# Side-chain preferences of a minibinder against an S23 ribosomal protein

The target was an S23 ribosomal protein from Bacteroidota, or possibly one domain of it, and the binder was a helical miniprotein of 78 residues.

Target sequence: MTKSFEEFEVYKKGILLAKLIFELVNNKPFEREFGFKDQIKRAVISITNNIAEGSEYNNNKQFIKYLKIAKGSCSEVRSMLILAKELELTSPLEIEKSYYLSIEISQNLSNFIKYLKTKM

Starting binder sequence: MIKLKELFELLKEKLKELLEKYDGDAMNAFMNMSEEDFDELADIFEKQDPDVDEFNENYEDPEEFFVAALEELEEELQ

The site on the target had two parts. Near the N-terminus lay the loop residues M1, K3 and F8 and the helical residues E7, E9, V10 and K13. A helical stretch near the C-terminus supplied Q107, N108, N111, F112, K114, Y115, T118 and K119. The starting binder met this surface mainly through helix 2 and its flanking loops, with further contacts from helices 3 and 5.

Each variant was made from the running best and compared with it. All structures were generated by a model, and their effects on binding were predicted, not measured.

## Helix 2 and its flanking contacts

The first variant combined N28T and N32S in helix 2, and the predicted result was a gain in binding over the starting design. N28 had only grazed target K3, whereas T28 formed a hydrogen bond to it. N32 had hydrogen-bonded to target K13, while the shorter S32 made only faint contact with target E9, N108 and N111. The comparison could not apportion credit, and both mutations were carried forward.

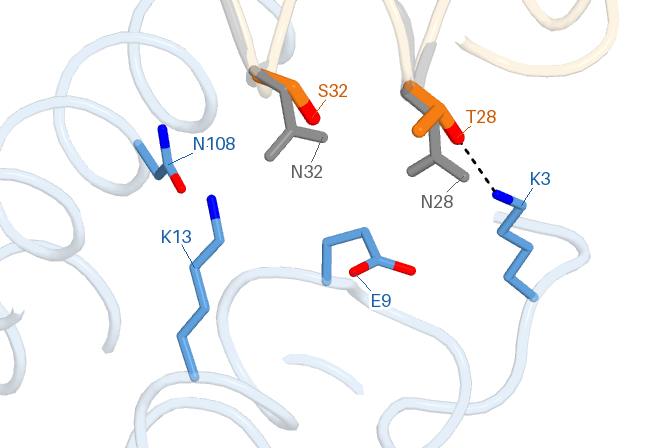
N28T and N32S near target K3, E9, K13 and N108, with old side chains in gray, new ones in orange and target residues in blue. The close-ups each come from a single predicted structure, whose polar contacts are dashed; a bond that most other predictions lack is treated as absent in the text.

For F30N, M31S and S32M together, the prediction was far worse binding. F30 had rested against target N111, K114 and Y115, and M31 against target F112. Both had also made backbone hydrogen bonds with target N111. The variant could not be placed reliably, plausibly because smaller polar side chains no longer covered the target's aromatic rings.

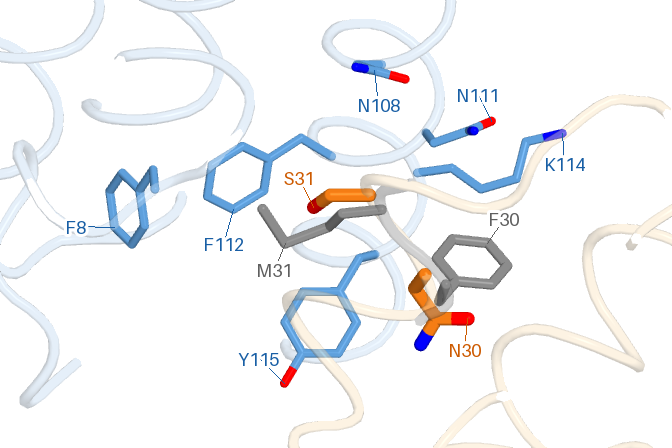
F30N and M31S with target F8, N108, N111, F112, K114 and Y115.

Swapping in D25S, M27I and E63F was predicted to leave a weaker binder. Loop residue D25 gave up its salt bridge to target K3, and E63 in helix 5 its bridge to target K114. Where M27 had reached target M1, F8, F112 and Y115, the shorter, branched I27 met only Y115. Any of these losses could have contributed.

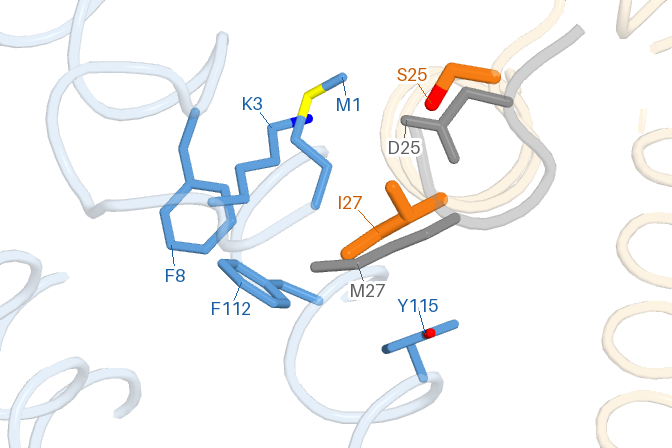
D25S and M27I with target M1, K3, F8, F112 and Y115.

## The face against the target's C-terminal helix

F30D, E63D and E64H made for a far worse binder in the model, with no dependable bound arrangement. Beforehand, E63 had paired with target K114 and E64 had leaned on target T118. Aspartate at position 30 would put a charge where a phenyl ring had covered target Y115, a likely penalty, although the helix 5 mutations may have added to it.

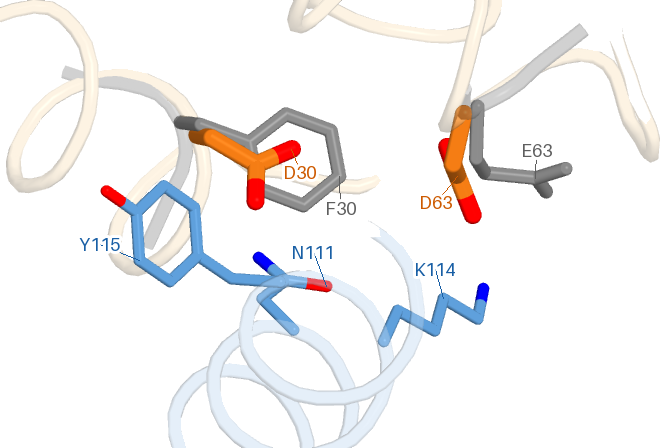
F30D and E63D laid onto the earlier design's pose, beside target N111, K114 and Y115.

Under F38V, E64D and E71A, predicted affinity went down sharply. F38 in helix 3 had lain against target N111, while in helix 5 E64 had touched target T118 and E71 had formed a salt bridge with target K119. Every replacement was shorter, and alanine also removed the charge. No trustworthy complex emerged to show which change mattered most.

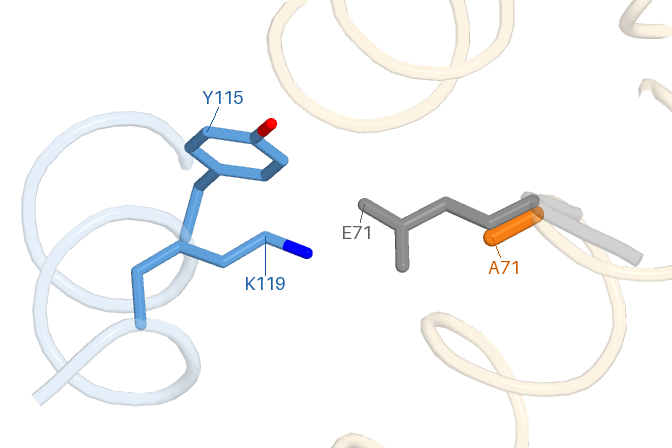
E71A overlaid on the earlier design's pose, beside target Y115 and K119.

F30V was examined alone, and the result was a large predicted loss relative to the running best. The model no longer settled on a binding mode. Valine is hydrophobic, so nonpolar character was evidently insufficient here. The reach and flat face of phenylalanine probably allowed it to span target N111, K114 and Y115, and a β-branched residue is also less suited to a helix.

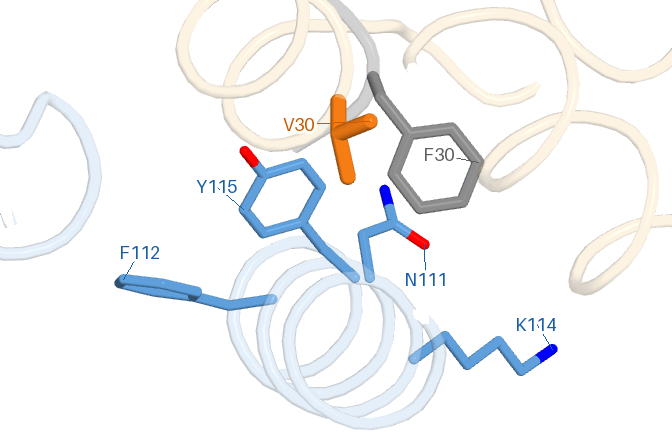
F30V with target N111, F112, K114 and Y115.

For M31Y with E64T, the computed call was worse. Y31 retained the contact with target F112 and the backbone hydrogen bonds to target N108 and N111. It added packing against target E9, V10 and N111 and a hydrogen bond to the E9 backbone, while T64 still touched target T118. Binder F30, however, lost its backbone hydrogen bond to N111, suggesting that the bulky ring gained its contacts by disturbing helix 2.

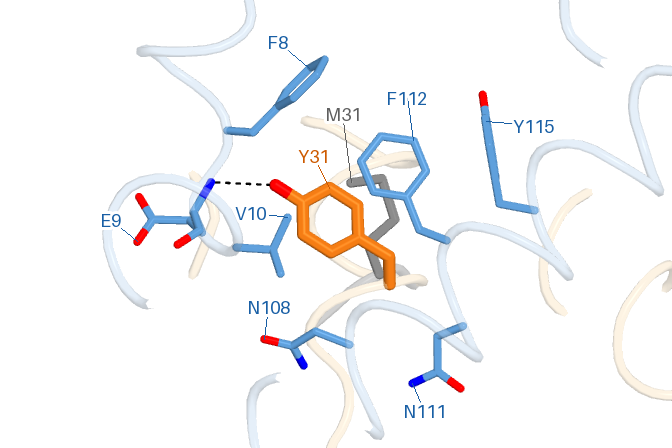
M31Y among target F8, E9, V10, N108, N111, F112 and Y115.

Introducing M27I, M31Q and E63D left the binder weaker by prediction. Q31 stayed against target F112 and gained a hydrogen bond to the backbone of target V10. I27 again reached only target Y115, and D63 lost the salt bridge to target K114. Placing a polar amide among nonpolar groups may have been a further cost.

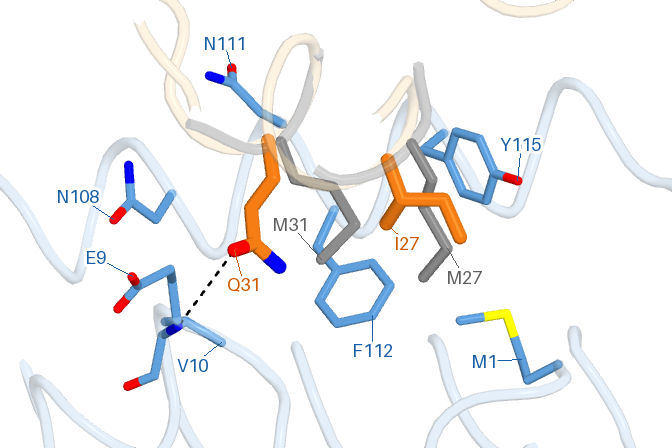
M27I and M31Q with target M1, E9, V10, N108, N111, F112 and Y115.

## The target's N-terminal segment and the adjoining aromatic patch

T28N, which restored the starting residue, made for a better predicted binder and was carried forward. In place of threonine's hydrogen bond to target K3, N28 bonded to the backbone of target E7 and E9 and lay against E9. An amide suits exposed backbone because it can both donate and accept hydrogen bonds. Binder Y22, M27 and M31 also gained contacts with target E9, K3 and F8, respectively.

The running best now differed from the start only by N32S. Since N28 had not made these bonds originally, serine at position 32 appeared to permit a closer fit.

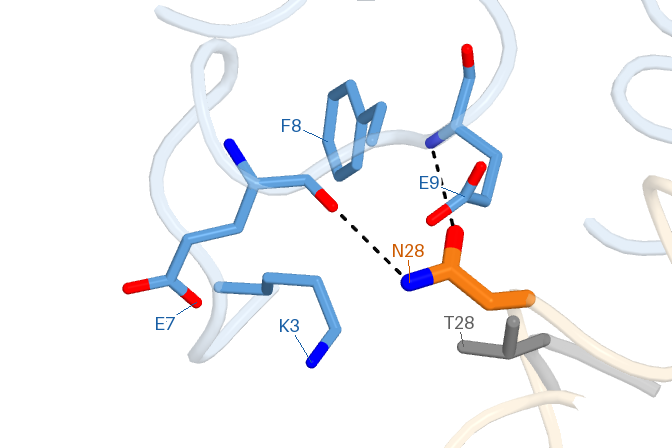
T28N beside target K3, E7, F8 and E9.

Under M31Y alone, computed affinity fell steeply, and the binder's placement became uncertain. M31 had by now nestled among target F8, V10, N108 and F112. A flexible methionine can conform to such a recess, whereas a rigid phenol ring probably could not. This pointed to tyrosine as a likely liability in its earlier pairing with E64T too.

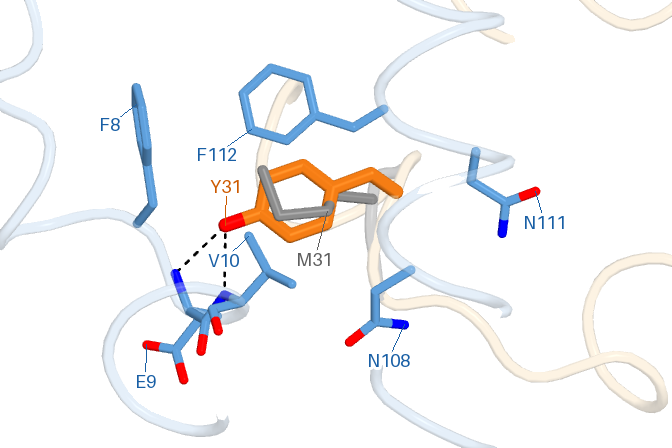
M31Y with target F8, E9, V10, N108, N111 and F112.

The M27A variant showed a loss in predicted binding. Methionine had touched target M1, K3, F8, F112 and Y115, of which alanine kept only Y115. Binder N28 also lost its hold on target E7 and E9, suggesting that bulk at position 27 helped to seat its neighbor. New contacts from binder M31 to target Y115 and binder E63 to target K114 did not compensate.

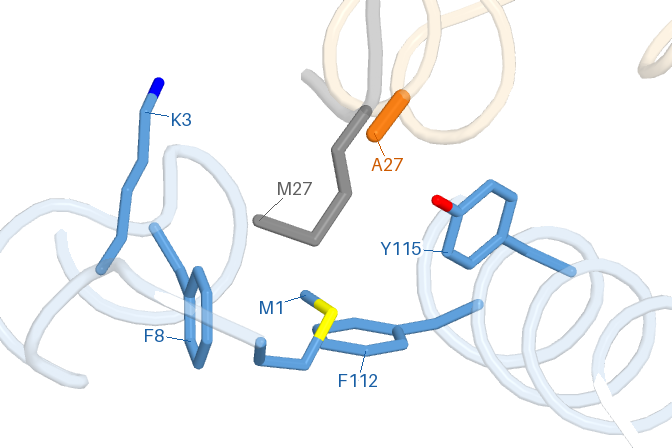
M27A with target M1, K3, F8, F112 and Y115.

For D25E, M27Y and N28R, the model's call was far worse. E25 preserved the salt bridge to target K3. Y27 hydrogen-bonded to that lysine but no longer reached target F8 or F112. R28 exchanged asparagine's backbone bonds for a salt bridge to target E9, bringing a positive charge close to K3. Binder Y22 and M31 lost packing as well, consistent with a general loosening along the N-terminal segment.

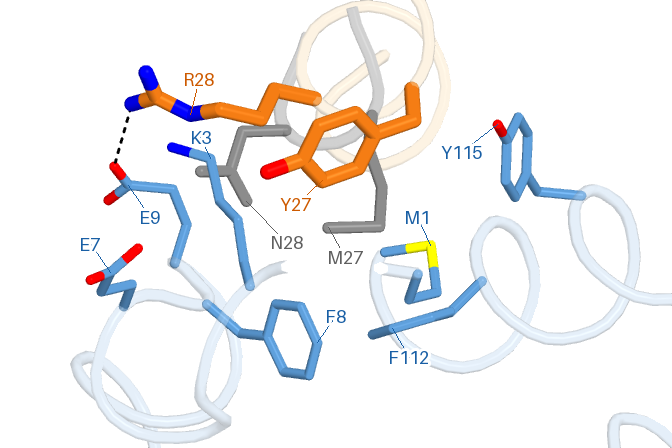
M27Y and N28R with target M1, K3, E7, F8, E9, F112 and Y115.

Swapping in M27L, M31W and M33H was expected to leave a much weaker binder, and no credible complex was obtained. M27 and M31 had covered the target's aromatic patch, and loop residue M33 had made a backbone hydrogen bond with target N111. Crowding by tryptophan would agree with the tyrosine results at position 31, but its effect was not isolated.

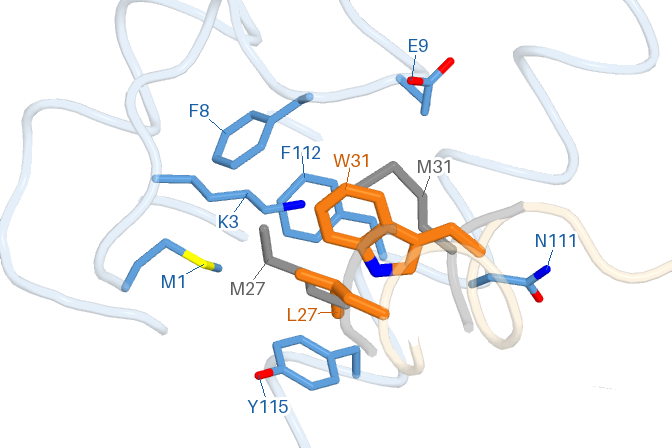
M27L and M31W with target M1, K3, F8, E9, N111, F112 and Y115.

M27V, F30S and E64Q made for a far worse predicted binder, whose position on the target was unresolved. M27 and F30 had both pressed on target Y115, and both were shortened, while E64 lost its charge beside target T118. Given the F30V result, removal of the ring may have been sufficient.

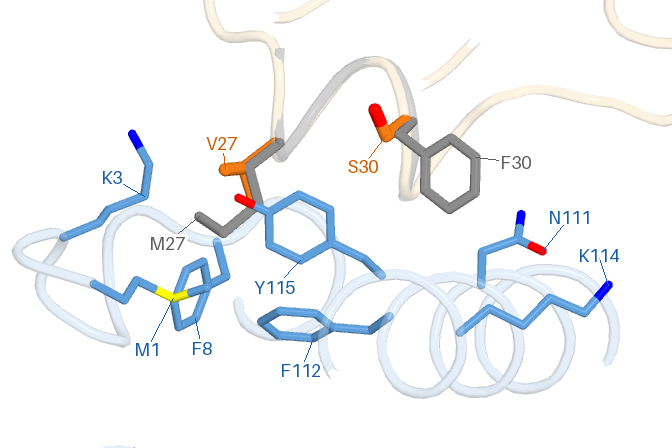
M27V and F30S with target M1, K3, F8, N111, F112, K114 and Y115.

Under N28R alone, modelled affinity went down. Arginine again paired with target E9 while approaching the like charge of target K3, and the hydrogen bonds to the target backbone disappeared. So did the contacts that binder Y22, M27 and M31 had gained with T28N. A compact, neutral amide seemed better suited to a position between opposite charges.

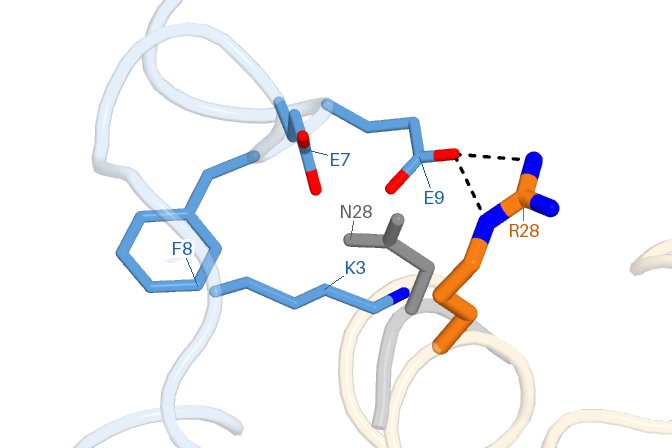
N28R beside target K3, E7, F8 and E9.

## Helix 5 and the surroundings of the aromatic patch

For V67E in helix 5, the result was a large loss in predicted binding, with no reliable docked structure. V67 had sat against target Y115, the ring also contacted by binder M27 and F30. A carboxylate there would probably have to shed water without adequate compensation, and it would lie one helical turn from the binder's own E71.

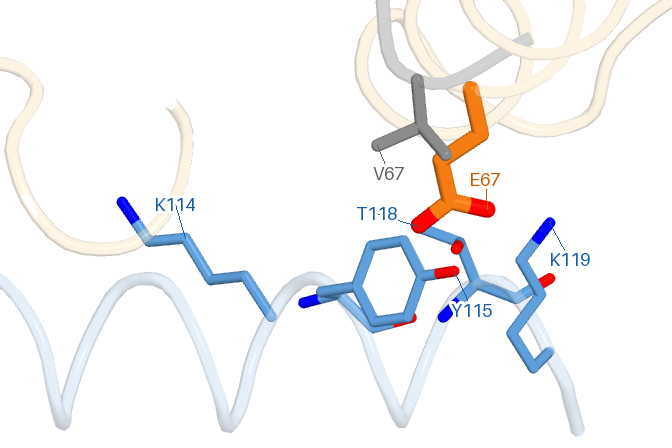
V67E superimposed on the earlier design's pose, with target K114, Y115, T118 and K119.

For D25S, D37Q and E63D, the prediction was no appreciable difference, and the running best was retained. S25 gave up the salt bridge to target K3. Position 37 in helix 3 had no steady target contact in either form, and position 63 only brushed the target before and after. Binder M31 gained target E9 but lost F8, and binder F30 lost its packing against target N111. Unless these effects offset one another, the K3 bridge contributed little.

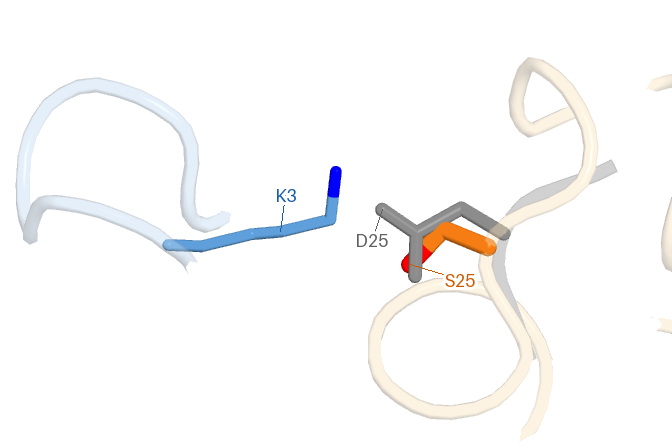
D25S beside target K3.

Introducing Y22R and S32N was predicted to weaken binding. In helix 1, R22 replaced tyrosine's packing against target E9 with a salt bridge, and N32 hydrogen-bonded to target E9 and K13. Meanwhile, binder N28 lost its bonds to the backbone of target E7 and E9, and binder M27 lost contact with target K3. As in the starting design, asparagine at 32 coincided with a disengaged N28, although R22 may have shared responsibility.

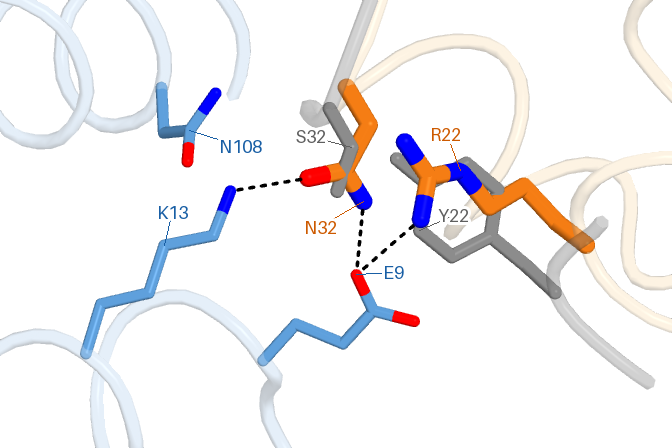
Y22R and S32N with target E9, K13 and N108.

M27I, M33I and F45L made for a better predicted binder, and all were kept. I27 gave up target M1 and K3 but held F8, F112 and Y115, unlike the isoleucine in the earlier T28-containing variants. I33 preserved the backbone hydrogen bond to target N111, and position 45 in helix 3 had no steady target contact before or after. Binder F38 and E64 lost their contacts with target N111 and T118, respectively. The contacts did not explain the gain, and no single mutation could be credited.

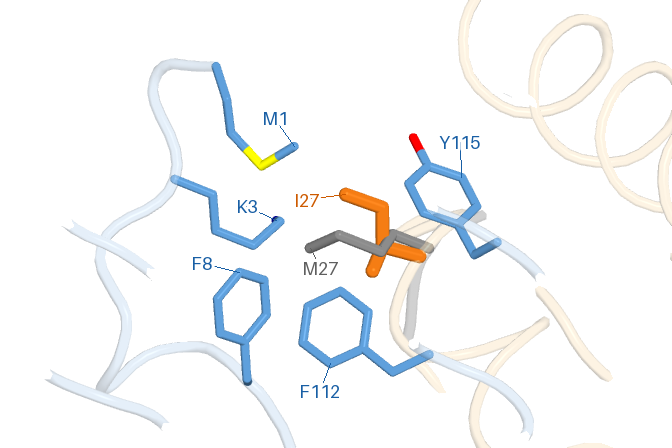
M27I with target M1, K3, F8, F112 and Y115.

## The interface as a whole

This last variant was the best overall, differing from the start by M27I, N32S, M33I and F45L. It was predicted to bind far better than the starting design, and its interface was modelled with confidence.

Final binder sequence: MIKLKELFELLKEKLKELLEKYDGDAINAFMSISEEDFDELADILEKQDPDVDEFNENYEDPEEFFVAALEELEEELQ

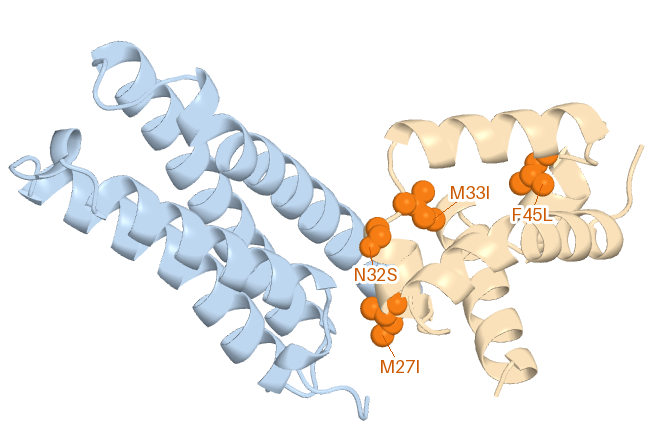
The final complex, with the target in pale blue, the binder in pale orange and side chains that differ from the start as orange spheres.

The predictions favored a nonpolar center over target F8, F112 and Y115. On the binder, this meant phenylalanine at 30, flexible methionine at 31, valine at 67, and methionine or, in a suitable background, isoleucine at 27, reaching F8 and F112 as well as Y115. Around that center they favored hydrogen bonds involving backbone: from N28 to target E7 and E9, apparently helped by a small serine at 32, and from positions 31 and 33 to the target's N108 and N111 region. Binder E71 also met target Y115 and K119, although it was never tested alone.

The predictions disfavored small or polar replacements at binder position 30, bulky rings at 31, alanine at 27, arginine at 28 and glutamate at 67. Added salt bridges and hydrogen bonds generally did not improve predicted binding when they came at the expense of the central packing or the existing backbone bonds.